Single substitutions in a nanobody directed at an Smr/MutS family protein

The starting design is a nanobody (VHH) of 113 residues that sits against a helix, a strand and the intervening loop of its target, an Smr/MutS family protein from Myxococcia.

Target sequence: MPPPAGGRAFVSPSKAAEPLLLEREANGLVLGKRPKAHRSILDALEDPRLEVDAKCDLHGHTAREAEREVLRFVRECQSRGKRWVLIIVGKGKHSAGGKPTLQSSVADALAKRAPARYVLAFRTAPRHLGGAGALVARLVDRL

Starting nanobody: QVQLQESGGGLVQPGGSLRLSCAASGTDFSFSTMGWYRQAPGKERELVASILSSGAAKYAESVEGRFTISRDNVKNTLYLQMNSLKPEDTAMYYCRDGYTSSWGQGTQVTVSS

The two are predicted to dock like this:
């Protein structure tokens, strides 16, 4: 029998996961999602009243440091039943050296198979959560 | 309830050293991003140093090379070793837990002849 309406609707993080689908807009906004991510989750990522359960501040750190930290962060938060998390990356601007911004590097990292086990969707944060300086993510529910 | 308690502040001569401590409880310290901030009278609070759960650290330019942030995940304690102190380092120093956005009450550091 399927669970009742309002029950858990998402897969376990222990199930093998594919990378998230990563979409980048010309204005710098990013969206990463599972192929069949529910529209209500995607809508909630843009909600101007969204509140987060935990935060991880990666501002000023290298991409390599941030990739390691964000994997630990989403895994630990998911195991503790956190649903909405904020990842602070700082605002990247034009790179004189052509290097990707920290937001771009962290978005790529979150979409990889290992972190994707814990993440349903993420996007550039809405303005009240830091806008382009942050990513907001919805994690897989704890069983 | 998250509690952050700073200690180790005091009065020191220029060129001296202090070690600040921040005991944390009610948070998942071992995976939290932690930081030290300071606020001088009449000025805004500013970041001094931050440290990821991995141990990777960053510093404000004004303290780099003189201050060292570290953490003890067994004792749930954050540290700031402050060397070669200058009068401009005089401020109230605050511990911050980035996971919950919680602040401690602060410990005063005064660098004066």
């Amino acid at each position: 029998m399927p669970p009742p309406a309002g029950g858990r609707a998402f897969v376990s993080p222990s199930k093998a996961a594919e990378p998230l689908l990563l979409e980048r807009e010309a204005n710098g906004l990013v969206l990463g999602k599972r192929p069949k991510a529910h529209r209500s989750i995607l809508d909630a990522l843009e909600d101007p009243r969204l509140e987060v359960d935990a935060k991880c501040d990666l501002h000023g750190h290298t991409a390599r440091e941030a990739e390691r930290e964000v994997l630990r962060f989403v895994r630990e938060c998911q195991s503790r039943g956190k649903r909405w998390v904020l990842i602070i990356v700082g605002k990247g601007k034009h790179s004189a050296g052509g290097k990707p911004t920290l937001q771009s590097s962290v978005a790529d990292a979150l979409a990889k198979r290992a972190p994707a086990r814990y993440v349903l969707a993420f996007r550039t944060a809405p303005r009240h959560l830091g806008g382009a300086g942050a990513l907001v993510a919805r994690l897989v529910d704890r069983l | 309830q998250v509690q952050l308690q700073e200690s180790g502040g005091g009065l020191v001569q220029p060129g001296g050293s202090l070690r600040l401590s921040c005991a944390a409880s009610g948070t998942d310290f071992s995976f939290s991003t932690m930081g030290w901030y300071r606020q001088a009278p009449g000025k805004e609070r500013e970041l001094v140093a931050s440290i990821l759960s991995s141990g990777a650290a960053k510093y404000a330019e004004s303290v780099e090379g003189r201050f060292t942030i570290s953490r003890d995940n067994v004792k749930n304690t954050l540290y700031l070793q402050m060397n070669s102190l200058k009068p401009e380092d005089t401020a109230m120093y605050y511990c911050r837990d980035g996971y919950t956005s919680s602040w401690g009450q602060g410990t005063q550091v005064t660098v004066s002849s």

Residues are numbered sequentially along each chain, without an antibody numbering scheme. All structures and outcomes are computed predictions, untested by experiment.

In the nanobody's CDR1, Asp28 and Phe31 meet the target helix around Arg80. CDR2 lies against the same helix at Glu65, Glu69 and Arg72, and its Lys58 reaches the target loop from His59 to His61. CDR3 runs beside the target strand at Lys55. Each variant is made from, and compared with, the best design so far, called the current lead.

1. The first substitution is Phe31 to Glu in CDR1, where the ring rests against target Glu76 and Arg80. Under this change, the interface is predicted to become far weaker. No reliable binding pose emerges. A likely reason is that glutamate removes a broad nonpolar surface while bringing negative charge close to target Glu76.

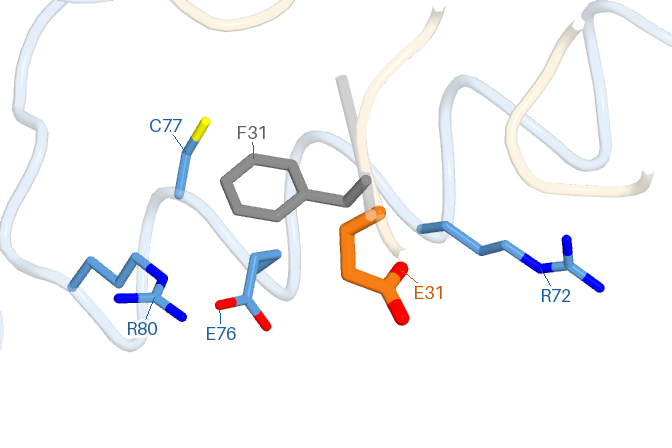
Phe31 to Glu, with the old side chain in gray, the new one in orange, and target Arg72, Glu76, Cys77 and Arg80 in blue. Here and below, any dashes link polar atoms that lie close in one sampled model; the discussion ignores those that don't recur across predictions.

2. Gly98 to Asp alters a CDR3 residue that only grazes target Lys55. Following the substitution, predicted binding is greatly reduced. The nanobody's placement becomes uncertain. Although aspartate could in principle pair with the lysine, it may be crowded here or repelled by nearby target Asp57.

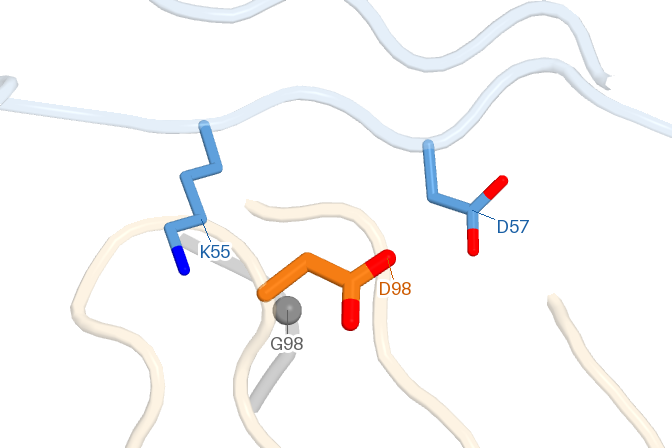
Gly98 to Asp, shown with target Lys55 and Asp57.

3. Gly98 to Leu puts a nonpolar side chain at the same point of faint contact with target Lys55. In silico, this should lower affinity sharply. The complex has no dependable arrangement, so the cause is conjectural: leucine may be too bulky for this conformation of CDR3.

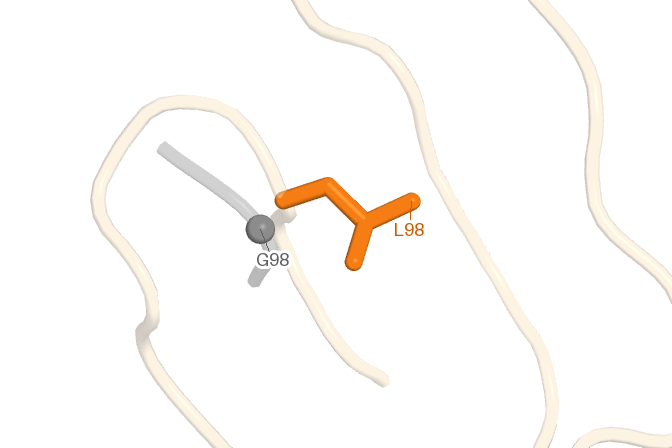
Gly98 to Leu, with no target residue close enough to be drawn.

4. Tyr99 to Val replaces a CDR3 residue that lies against target Ala54 and Phe73 and shares a backbone hydrogen bond with target Lys55. The computed verdict is strongly destabilizing for binding. New contacts cannot be assigned reliably. Valine is short and branches next to the backbone, so it probably fails to reach across this nonpolar patch.

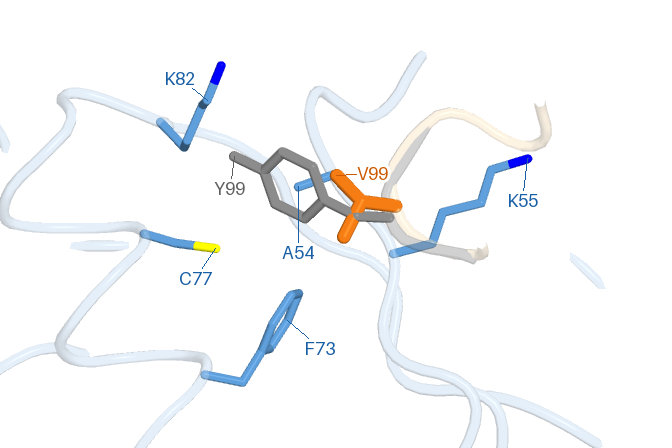
Tyr99 to Val, laid onto the earlier design's pose, with target Ala54, Lys55, Phe73, Cys77 and Lys82.

5. Ser50 to Leu changes a CDR2 residue in marginal contact with target His61. Against the target, this variant is predicted to perform far worse than the current lead. Its pose is unresolved. Leucine cannot form side-chain hydrogen bonds and may be a poor match for the polar surface around target Asp57 and His61.

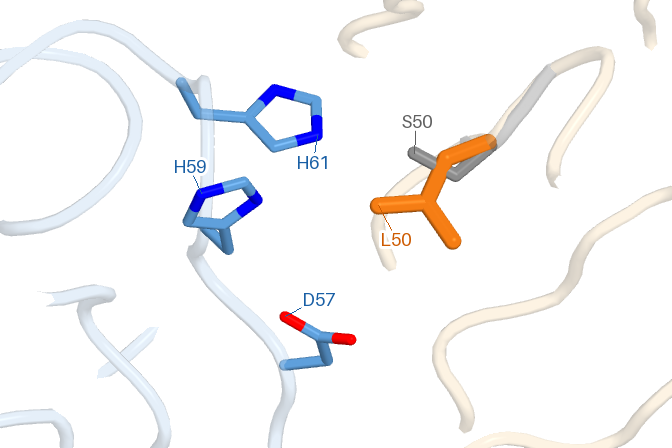
Ser50 to Leu, laid onto the earlier design's pose, with target Asp57, His59 and His61.

6. Ser54 to Asn enlarges a CDR2 residue whose backbone forms a hydrogen bond to target Glu69. With asparagine in place, predicted binding falls steeply. No trustworthy pose is found. A backbone bond needs no particular side chain, so the contact alone does not explain the loss; the larger residue may disturb the turn that presents it.

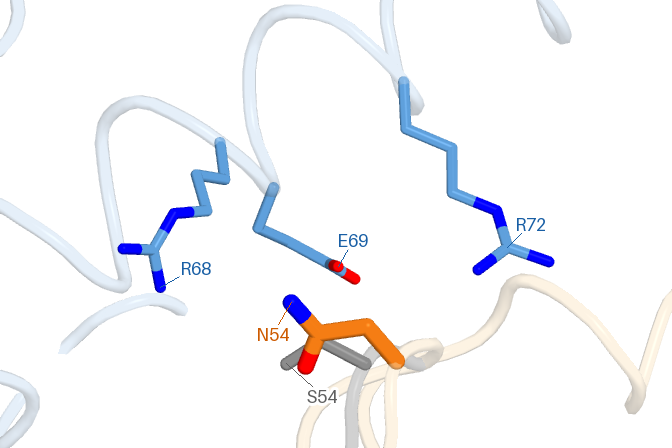
Ser54 to Asn, beside target Arg68, Glu69 and Arg72.

7. Phe31 to Trp expands the CDR1 ring that meets target Glu76 and Arg80. The interface is expected to become weaker under this substitution. The pose is uncertain, although the penalty is smaller than with glutamate. This suggests that aromatic character helps, but that the site suits the size and shape of phenylalanine better.

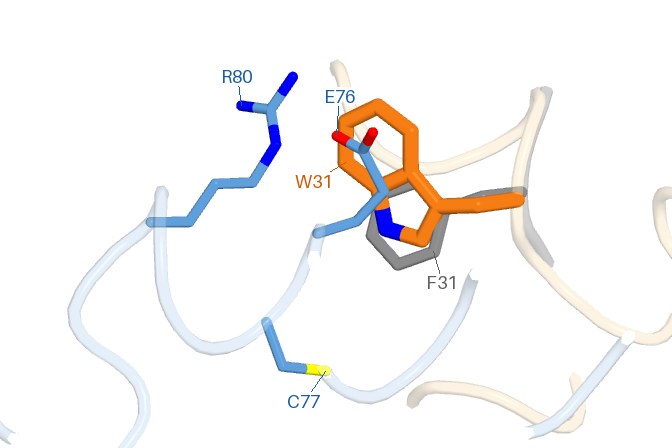
Phe31 to Trp, shown with target Glu76, Cys77 and Arg80.

8. Ser53 to Gly removes the side chain of a CDR2 residue that hydrogen bonds to target Glu69 and Arg72 through both hydroxyl and backbone. After this change, modelled binding is reduced. The nanobody cannot be placed with confidence. Loss of the hydroxyl and greater loop flexibility are both plausible causes.

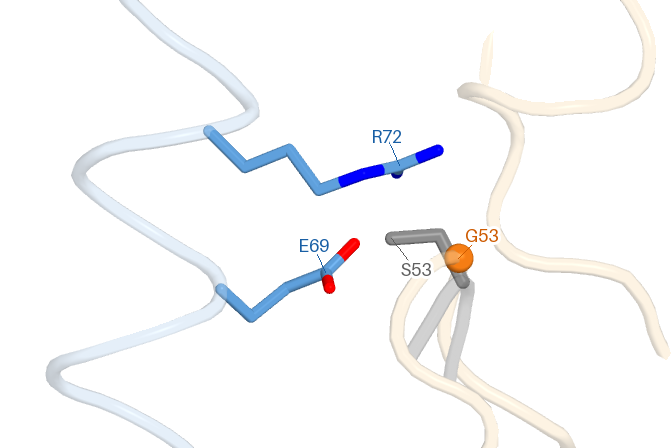
Ser53 to Gly, beside target Glu69 and Arg72.

9. Leu52 to Ile reshapes a CDR2 side chain nestled among target His61, Glu65 and Glu69. By computation, the substitution should lower affinity substantially. It yields no convincing pose. Because the two residues are isomers of similar hydrophobicity, shape is the likely issue, with a branch next to the backbone fitting this space poorly.

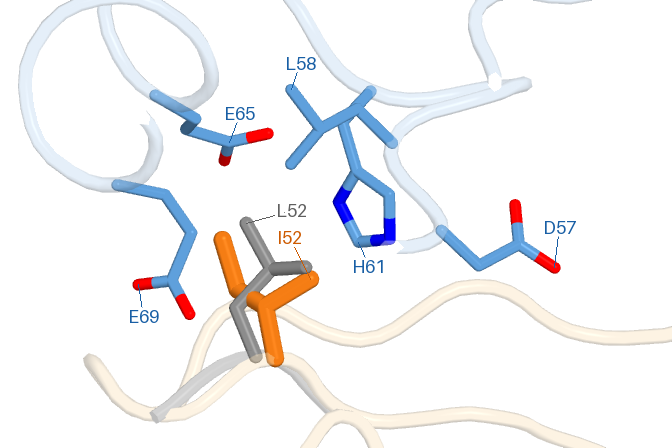
Leu52 to Ile, among target Asp57, Leu58, His61, Glu65 and Glu69.

10. Thr33 to Phe introduces a ring where CDR1 lightly brushes target Cys56, Asp57 and Glu69. The change is predicted to be severely destabilizing for binding, and the starting design remains the current lead. The variant's orientation is unclear. Light contact need not mean spare room, and the ring may crowd the two acidic residues.

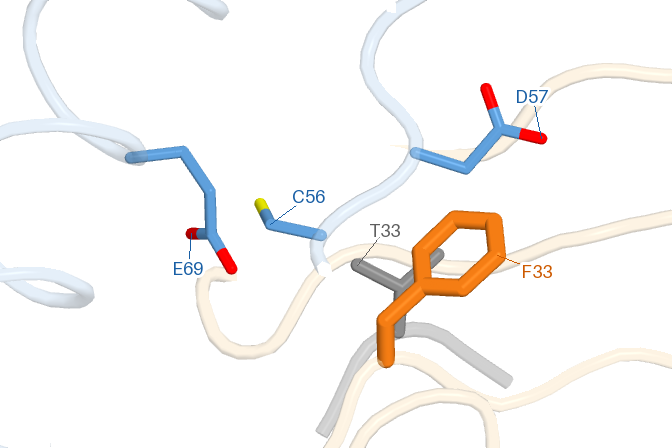
Thr33 to Phe, shown with target Cys56, Asp57 and Glu69.

11. Gly98 to Ser adds a small polar side chain where CDR3 just reaches target Lys55. This variant is predicted to perform better than the current lead and replaces it. Serine lightly touches target Lys55, Cys56 and Asp57, while backbone hydrogen bonds from nanobody Ser53 to target Arg72 and from nanobody Ser54 to target Glu69 are lost. These contacts do not readily explain the gain. Serine may steady the loop without the charge of aspartate or the bulk of leucine.

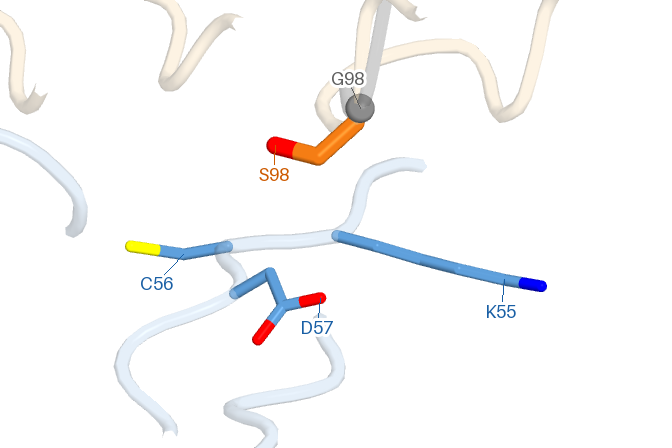
Gly98 to Ser, alongside target Lys55, Cys56 and Asp57.

12. Ser53 to Asp, made with Ser98 retained, changes a CDR2 residue whose backbone and hydroxyl both bond to target Glu69. With aspartate in place, modelled binding drops markedly. No pose is well supported. Like glycine, aspartate lacks the hydroxyl donor, and it probably adds repulsion from the glutamate as well.

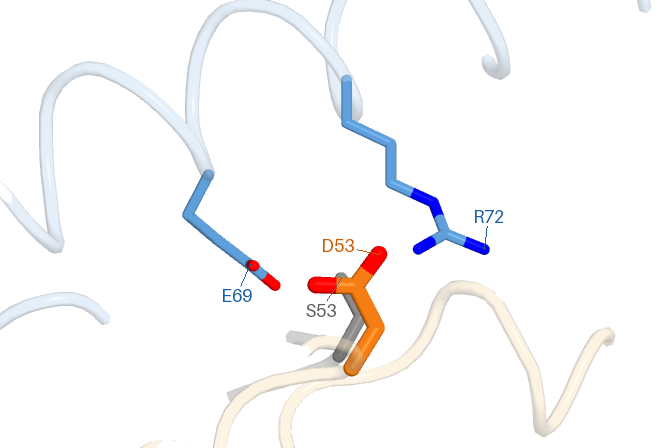
Ser53 to Asp, laid onto the earlier design's pose, with target Glu69 and Arg72.

13. Ser101 to Asp places a charge on a CDR3 residue that hydrogen bonds to target Lys55. The predicted interface becomes neither appreciably stronger nor weaker, so serine is kept. Aspartate lies against the lysine and forms a salt bridge with it, and another bridge appears between nanobody Arg96 and target Asp57. The cost of stripping water from these charges may cancel their attraction.

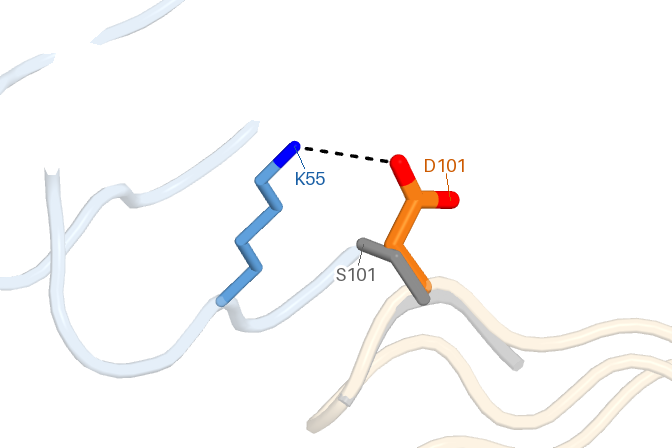
Ser101 to Asp, beside target Lys55.

14. Ser101 to Trp exchanges the same hydrogen bond partner of target Lys55 for a large aromatic residue. Following this exchange, computed binding is much reduced. The binding geometry is left in doubt. Since serine and aspartate are both accommodated, the indole is probably too large for this edge of the interface.

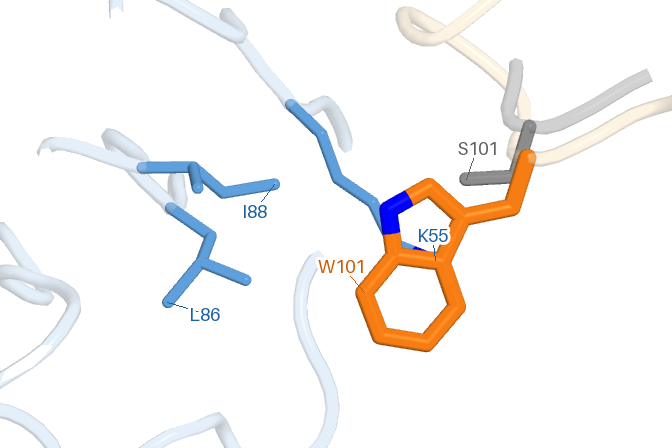
Ser101 to Trp, shown with target Lys55, Leu86 and Ile88.

15. Ser50 to His alters a CDR2 residue that, in the current lead, hydrogen bonds to target His61. In silico, this should raise affinity, and it is carried forward with Ser98. Histidine keeps the bond and also rests on target Asp57. Nanobody Thr33 gains a hydrogen bond to the backbone of that aspartate and closer contact with target Glu69. Unlike leucine, histidine seems able to fill the space while satisfying its polar neighbours.

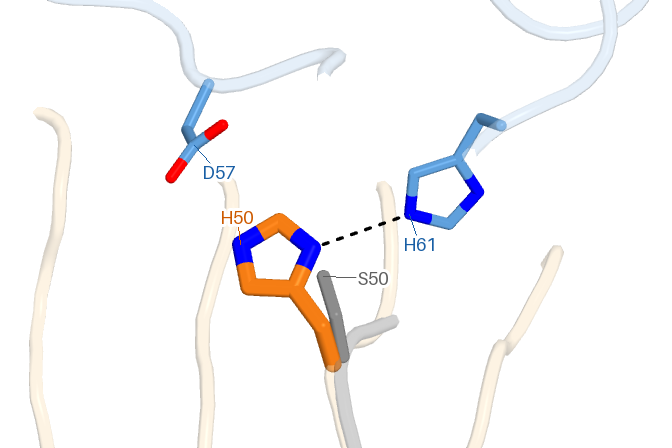
Ser50 to His, shown with target Asp57 and His61.

16. Asp28 to Tyr replaces the CDR1 residue that lies against target Arg80 and forms a salt bridge with it. The modelled effect is strongly destabilizing for binding. Tyrosine still contacts the arginine, but the salt bridge is gone, which suggests that charge pairing is the main contribution of this position.

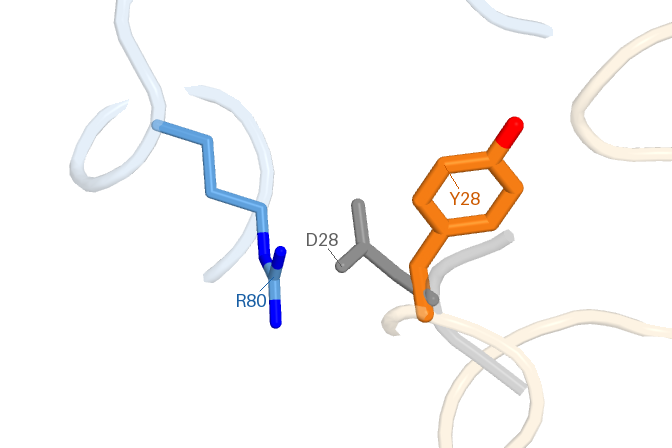
Asp28 to Tyr, beside target Arg80.

17. Ser54 to Asp modifies a CDR2 residue whose backbone hydrogen bond to target Glu69 is present again in the current lead. This variant is expected to perform far worse against the target. Its placement is unreliable. Repulsion from target Glu65 and Glu69 may contribute, but neutral asparagine also fares badly, so size or turn geometry is the likelier common cause.

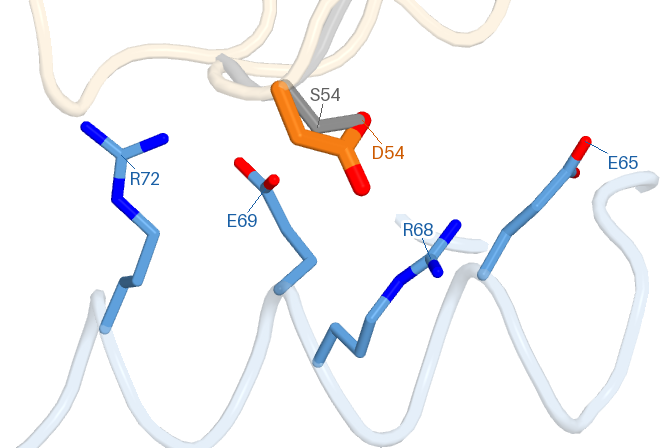
Ser54 to Asp, laid onto the earlier design's pose, with target Glu65, Arg68, Glu69 and Arg72.

18. Tyr99 to Leu changes the CDR3 residue that now covers target Ala54, Phe73 and Cys77 and pairs with the backbone of target Lys55. With leucine in place, predicted binding rises, and the substitution is kept. Leucine preserves these contacts except the one with Cys77. Nanobody Phe31 now reaches target Phe73 and Cys77, and the backbone of nanobody Ser30 hydrogen bonds to target Arg72. Longer than valine yet smaller than tyrosine, leucine may cover the patch while letting CDR1 settle closer.

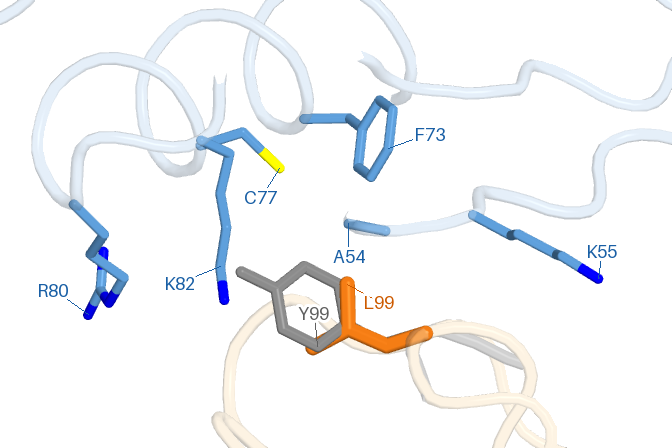
Tyr99 to Leu, among target Ala54, Lys55, Phe73, Cys77, Arg80 and Lys82.

The best design overall combines Gly98 to Ser, Ser50 to His and Tyr99 to Leu. It is predicted to bind far better than the starting nanobody, and its interface is modelled with confidence.

Final nanobody: QVQLQESGGGLVQPGGSLRLSCAASGTDFSFSTMGWYRQAPGKERELVAHILSSGAAKYAESVEGRFTISRDNVKNTLYLQMNSLKPEDTAMYYCRDSLTSSWGQGTQVTVSS

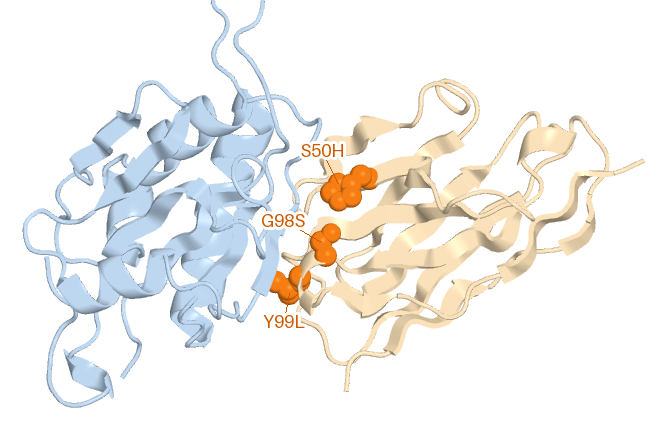
The whole final complex, with the target in pale blue, the nanobody in pale orange and the side chains that differ from the start as orange spheres.

For this target, the predictions favor nonpolar side chains of closely matched shape. Nanobody Phe31 and Leu99 share the patch around target Phe73, with the leucine also pairing its backbone with the target strand, while nanobody Leu52 fits among target His61, Glu65 and Glu69. Around them, the predictions favor an acidic residue at nanobody position 28 for target Arg80, histidine at 50 for target Asp57 and His61, and small hydroxyl-bearing residues at 33, 53, 54 and 98. Position 101 accepts serine or aspartate opposite target Lys55. Nanobody Ser30, Ala56 and Lys58 also make contacts, though no variant tests them.

The predictions disfavor replacing the nanobody's leucines with isoleucine at 52 or valine at 99, and adding bulk through tryptophan at 31 or 101, phenylalanine at 33, asparagine at 54 or leucine at 98. They also argue against leucine at 50, loss of the hydroxyl at 53 and loss of the charge at 28. Acidic side chains are best avoided at 31, 53, 54 and 98, each of which lies near one of the target's own carboxylates.